The target is alkyl hydroperoxide reductase from Betaproteobacteria.

Target sequence: MLAASAFKGKPLLLNFWATWCPPCVEELPLIDNFFLQNKAKGWQVLALAVDQAAPVTRFLTQSPLSFSVALAGFPGVEVSKSLGNSSGALPFTVVFGSSGHVLHRKMGKLTADDLGVWVSLPV

Starting nanobody: QLQLVESGGGLVQAGGSMRLSCAASGTGSALSMGWHRQAPGKQRELVAKIDFFGTEYDDSVKGRFTISRDNTKNTVYLQMNSLKVEDTAVYYCAALGITPNATEYWGQGTQVTVSS

Backbone model:
């Protein structure tokens, strides 16, 4: 049963970042505001750190976020490339729709306009 | 690409316990992992799933089954307690890959038989 696939459900914003990446860090408050404003509508947010555990833990202790963060390590670069991040550079953001297909991608720093457009479109 | 291998199935008496394991290997990453089951003559149904946002259980197994993940071994477990004859099924491990097209990976299944 394809429609009863294991994991179909909610729109997801997936962000690839690192503590050593200034534009990544600069955009986190914008993503946090997006999550807080849209979680009641079913949006999920996950940030995959292309980084080591200790720096990420220190960063989050000093700058807590409301959405989930996970450590991707070196495989994170390859995952981002498989999602269309041809350069492998950070930051990189992908939006998956409720069907699990990619709906949007952004290489580079997000803007409020990017997020505003994406939330206004079908998921 | 992920490959999923289940283990831990077999025969157990009603009221008993059993733990299933699913080892993931390969060059991909999974957003979610979980367990489905298919009883004879029935459709495959979700039993439990785990992702970065939490766990989800079918109502028929809540309080009896627990899904957990060991990221150091890339392994997902299903602890099944208070087993009932109705839990008899082939249990499949499944994963949703971090891919553009929602690629799903499935194991070959492991038989769980609960005798009265």

All structures and binding effects described here come from computation rather than experiment.

What happens when the starting nanobody, our first template, takes Thr99Ser and Ala102Leu? In its CDR3 loop, Thr99 grazes target Leu83, Phe96 and Gly100, while Ala102 rests on that same glycine.

Result: The ranking hardly moves, and the template stays. In a shifted pose, Ser99 meets target Ser82, and Leu102 adds target Phe7, Phe96 and a backbone hydrogen bond with Gly100. Contacts lost by binder Leu31, Ser32 and His36 may offset these gains.

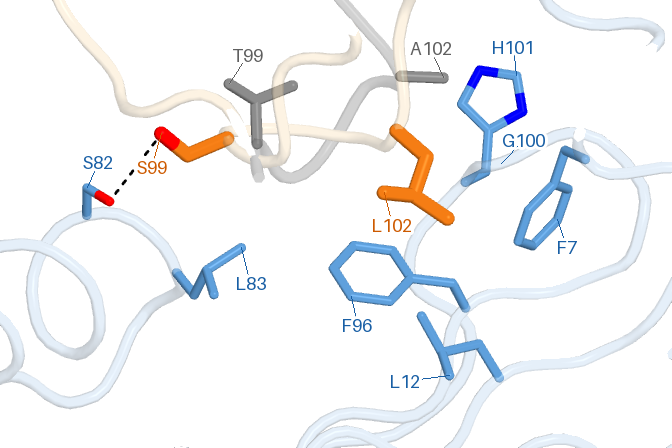
Ala102Leu and Thr99Ser near target Phe7, Ser82 and Phe96, with old side chains gray, new ones orange and target residues blue. These views use one predicted model apiece and draw its polar contacts as dashes; a bond that most other predictions lack is treated as absent in the text.

How about Ser32Pro with Phe53Ile? Ser32, in CDR1, touches target Phe7. Phe53, in CDR2, lies across target Leu12, Gln44, Val45, Leu46 and Ser68.

Result: The pair ranks far worse, with no reliable pose. Isoleucine may cover that patch less well than a ring, or proline may distort CDR1.

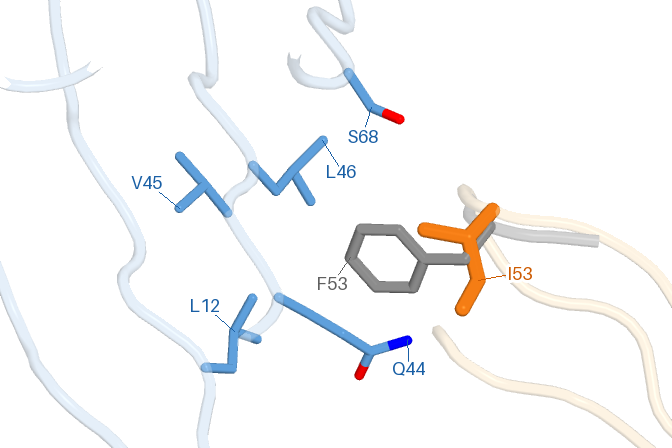
Phe53Ile, overlaid on the template pose, beside target Gln44, Val45 and Leu46.

What do Leu31Thr, Ser32Arg and Glu104Phe do? Leu31 and Ser32 contact target Leu12 and Phe7, respectively. CDR3's Glu104 hydrogen-bonds to target Ser5 and the Ala6 backbone.

Result: They are predicted to impair binding severely, and the binder cannot be placed confidently. Phenylalanine cannot make glutamate's side-chain hydrogen bonds, though any of the changes could be responsible.

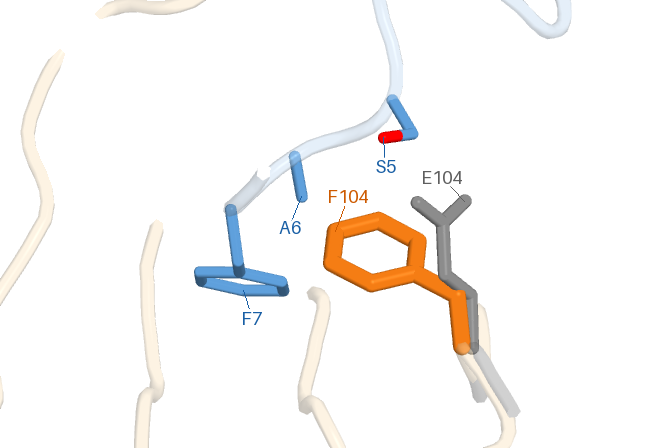
Glu104Phe on the template pose, near target Ser5, Ala6 and Phe7.

And Met33Phe, Leu96Phe and Glu104Tyr? Met33 skims target Phe7, Leu96 presses against it, and Glu104 bonds to the two preceding target residues.

Result: This design ranks far worse and lacks a dependable pose. The added rings may crowd the space around target Phe7.

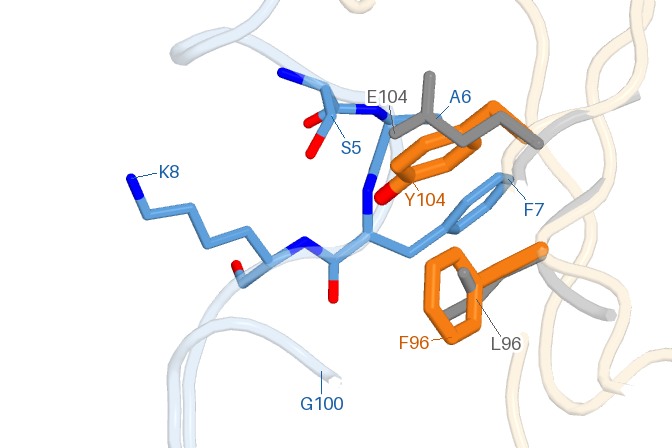
Glu104Tyr and Leu96Phe on the template pose, around target Ser5, Ala6 and Phe7.

What follows from Phe52Tyr, Phe53Ser and Asn101Leu? Phe52 sits on target Leu46 and Ala70, next to Phe53's patch, while Asn101 brushes target His101.

Result: Affinity is expected to fall, and no clear pose emerges. Losing the broad contact of binder Phe53 is one plausible cause.

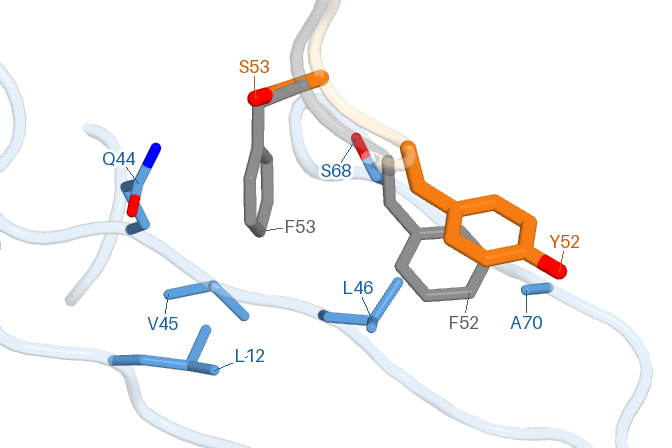
Phe53Ser and Phe52Tyr on the template pose, against target Leu46, Ser68 and Ala70.

How does Ser29Phe with Pro100Gly fare? CDR1's Ser29 just reaches target Val79. Pro100 leans on target Leu83 and shares a backbone hydrogen bond with target Val102.

Result: It ranks about level, so the template stays. The pose shifts and Phe29 settles on target Leu48 and Val79, but binder Gly100 makes only light contact, and Ser32, His36 and Lys49 lose theirs. Gains and losses may cancel.

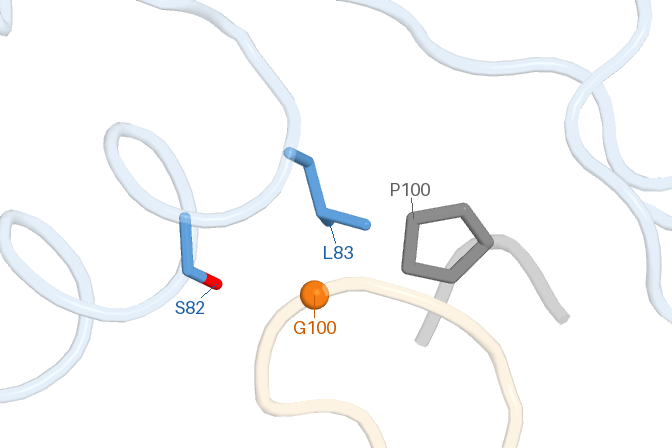
Pro100Gly near target Ser82 and Leu83, with the old binder overlaid on the new pose.

What if Leu31Lys and Ser32Arg replace the residues touching target Leu12 and Phe7?

Result: Predicted binding is greatly impaired, leaving no trustworthy pose. Long, positively charged side chains probably suit these nonpolar partners poorly.

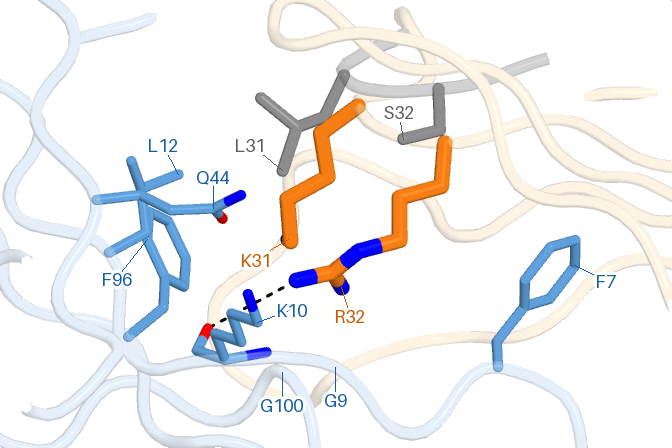
Leu31Lys and Ser32Arg near target Phe7, Lys10 and Leu12.

What about Leu31Val, Phe52Trp and Ala94Tyr? Leu31 contacts target Leu12, Phe52 covers target Leu46 and Ala70, and CDR3's Ala94 abuts target Phe7.

Result: The trial ranks far worse, with its pose unresolved. Tyrosine or tryptophan may be too large for the available space.

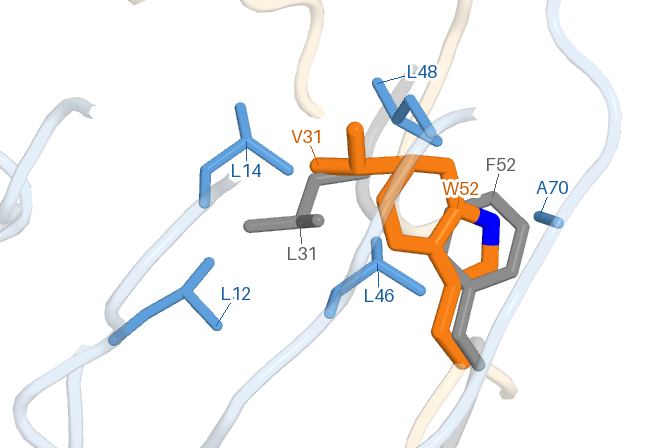
Phe52Trp and Leu31Val on the template pose, near target Leu12, Leu46 and Ala70.

What comes of combining Ser29Phe, Pro100Gly and Ala102Leu? Ser29 grazes target Val79, Pro100 engages target Leu83 and Val102, and Ala102 touches target Gly100.

Result: The combination ranks better and becomes the template. In a shifted pose, Phe29 covers target Leu48, Ala72 and Val79. Leu102 meets target Phe96 and forms a backbone hydrogen bond with target Gly100, while Asn101 bonds to the target's Val102 backbone. Only Leu102 separates this from the neutral Ser29Phe and Pro100Gly trial, so it helps in this setting. It brought no gain alongside Thr99Ser, suggesting that it needs the new ring, the more flexible loop, or both.

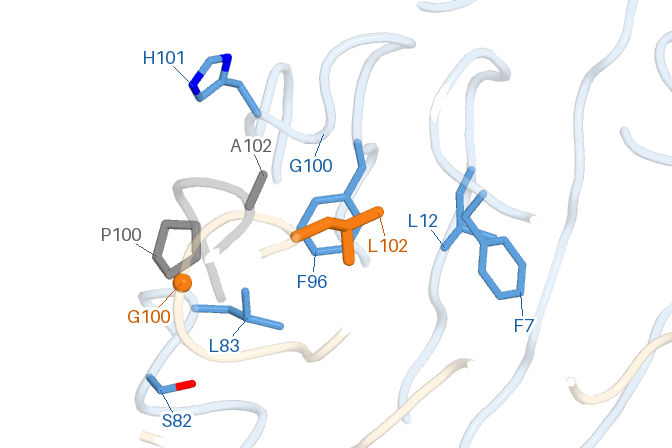
Pro100Gly and Ala102Leu beside target Leu83, Phe96 and Gly100.

What do the reversals Gly100Pro and Leu102Ala do? Binder Gly100 skims target Ser82, Leu83, Phe96 and Val102, and Leu102 rests on target Phe96 and Gly100.

Result: They are expected to reduce affinity sharply. Proline makes only glancing contacts. Ala102 keeps the backbone bond but trades target Phe96 for Phe7, and Phe29 loses target Ala72. Phe29 alone appears insufficient.

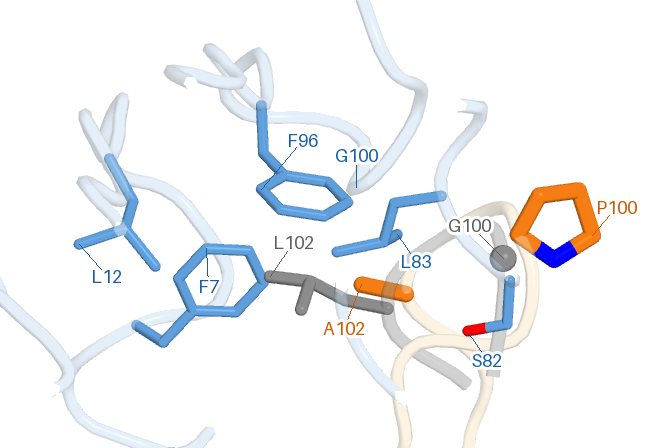
Leu102Ala and Gly100Pro near target Phe7, Leu83 and Phe96.

And Gly100Pro paired with Asp51Asn? The glycine lightly touches the target's Leu83 region, while CDR2's Asp51 brushes target Ala6.

Result: This ranks worse. Pro100 nestles against target Leu83, and Asn51 has no lasting contact. Proline may restrict the loop unfavorably, but the lost charge could also matter.

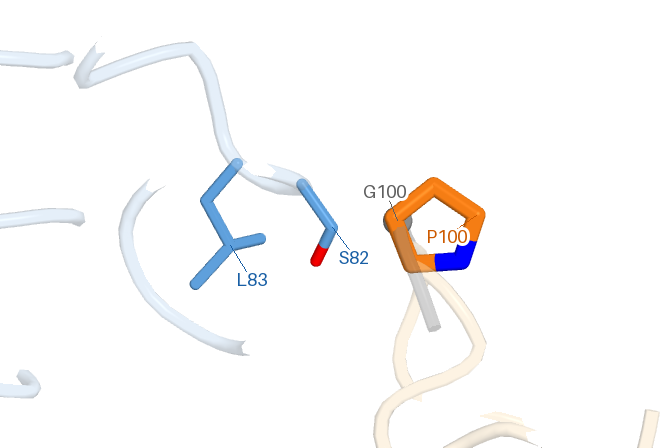
Gly100Pro beside target Ser82 and Leu83.

How do Gly28Ala and Glu104Leu compare? In this template, Gly28 only grazes target Val79, and Glu104 target Met1.

Result: Predicted binding is essentially unchanged, and neither change is kept. The pose shifts, Ala28 makes no stable contact, and Leu104 skims target Ala3. With Glu104 already disengaged, there was probably little to lose.

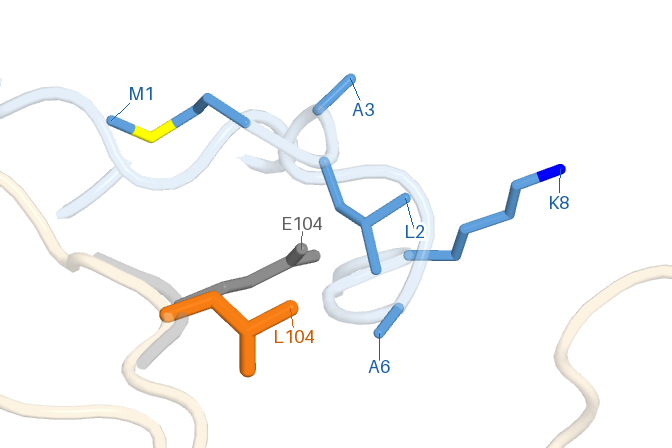
Glu104Leu near target Met1, Ala3 and Ala6.

What about Phe52His, Ile98Val and Thr99Ser? Phe52 lies on target Leu46 and Ala70, Ile98 on target Val79 and Leu83, and Thr99 brushes target Ser82.

Result: The design ranks about the same, leaving the template in place. His52 and Val98 retain those partners, which may explain the tolerance. His52's backbone also bonds to target Ser68 and Val98 reaches target Leu14, while Phe29 loses target Ala72.

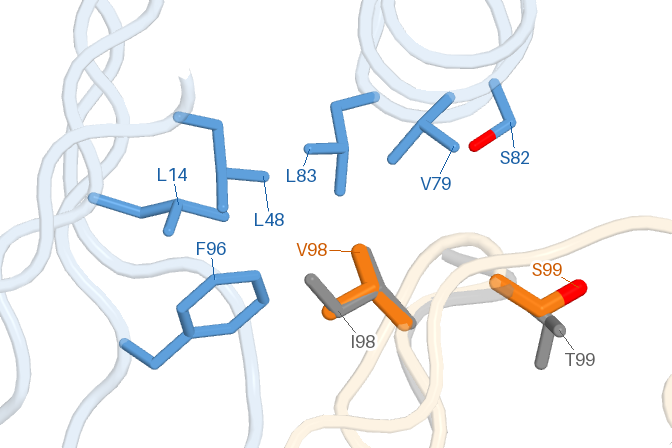
Ile98Val and Thr99Ser near target Leu14, Val79, Ser82 and Leu83.

What happens with Ala30Ile in CDR1 and Gly97Ser in CDR3, where neither old residue consistently touches the target?

Result: The pair is predicted to improve binding and joins the template. Neither new residue makes steady contact, but the pose shifts and Glu104 regains hydrogen bonds to target Ser5 and the Ala6 backbone. The effect is probably indirect, through loop shape, and cannot be assigned to either change alone.

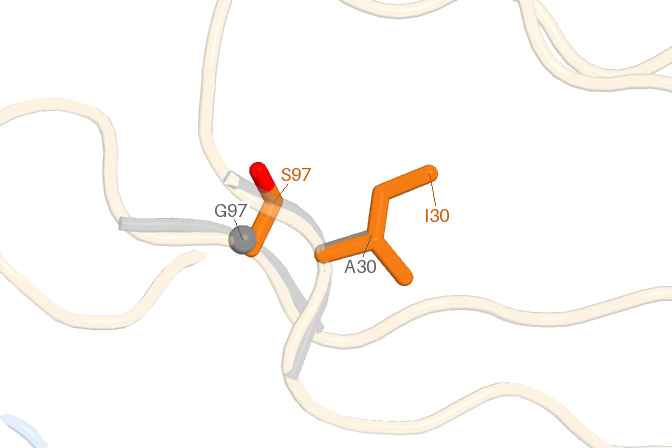
Ala30Ile and Gly97Ser, with no target residue close enough to draw.

How do Ser32Tyr, Phe52His and Asn101Ser fare? Ser32 touches target Phe7, and Phe52 target Leu46 and Ala70. Asn101 now rests on target His101 and bonds to the target's Val102 backbone.

Result: They rank far worse. Tyr32 contacts target Ala6 instead of Phe7, His52 loses target Ala70, and Ser101 merely grazes target Leu83. The hydrogen bonds from binder positions 101 and 102 disappear, so the damage may be spread across several sites.

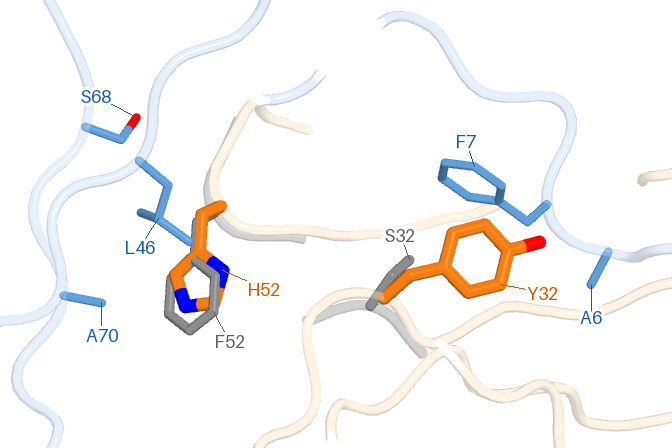
Phe52His and Ser32Tyr near target Ala6, Phe7, Leu46 and Ala70.

What does Asn101Ser do alongside Leu102Thr? Asn101 engages target His101 and Val102, and Leu102 target Phe96 and Gly100.

Result: The changes are expected to reduce affinity. Thr102 keeps both partners, but Ser101 loses asparagine's hydrogen bond. That loss, or threonine's smaller nonpolar surface, may outweigh new contacts elsewhere with target Leu12 and Ser82.

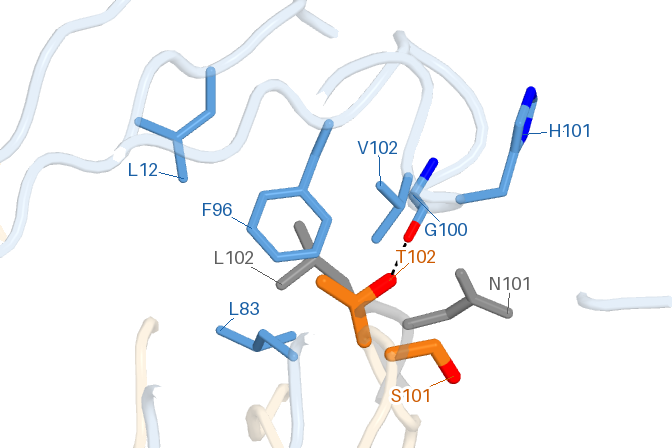
Leu102Thr and Asn101Ser beside target Phe96, Gly100, His101 and Val102.

What about Ser32Tyr and Phe52His by themselves? Ser32 sits against target Phe7, while Phe52 covers target Leu46 and Ala70 and bonds through its backbone to target Ser68.

Result: The pair ranks far worse, even with Asn101 intact. The pose shifts, Tyr32 has no stable contact, His52 keeps only target Ala70, and Phe53 loses target Gln44 and Val45. Since His52 was tolerated on an earlier template, the bulk of Tyr32 is the likelier cause, though no trial isolates it.

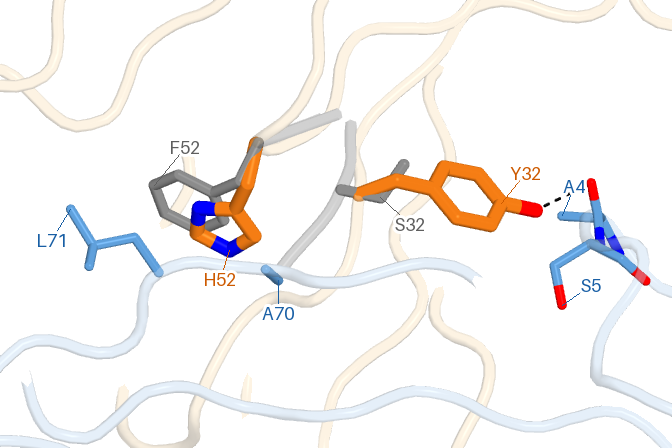
Phe52His and Ser32Tyr near target Ser5 and Ala70, with the old binder overlaid on the new pose.

The best design carries Ser29Phe, Ala30Ile, Gly97Ser, Pro100Gly and Ala102Leu. It ranks far better than the start, and its interface is predicted with moderate confidence.

Final sequence: QLQLVESGGGLVQAGGSMRLSCAASGTGFILSMGWHRQAPGKQRELVAKIDFFGTEYDDSVKGRFTISRDNTKNTVYLQMNSLKVEDTAVYYCAALSITGNLTEYWGQGTQVTVSS

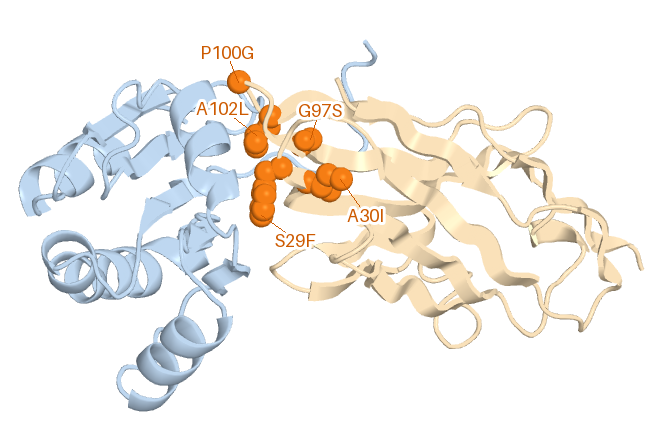
The final complex, with the target pale blue, the binder pale orange and side chains that differ from the start as orange spheres.

For this target, the predictions favor nonpolar packing edged with hydrogen bonds. Binder Phe52 and Phe53 cover the target strands around Leu46 and Ala70, Phe29 and an aliphatic residue at 98 meet the Val79 region, and Leu102 reaches target Phe96. Phe29 and Leu102 are favored together with glycine at binder position 100, and the Ile30 and Ser97 pair seems to help indirectly.

On the polar side, the predictions favor Asn101 bonding to the target's Val102 backbone and Glu104 bonding along target Ser5 to Phe7. The final model also pairs binder Glu56 with target Lys8 in a salt bridge.

Around target Phe7, they favor keeping binder Ser32 and Ala94 small and Leu96 aliphatic. They disfavor designs that add bulk or positive charge there, put proline at 32, or remove the ring at 53, although each of those changes was tried only alongside others.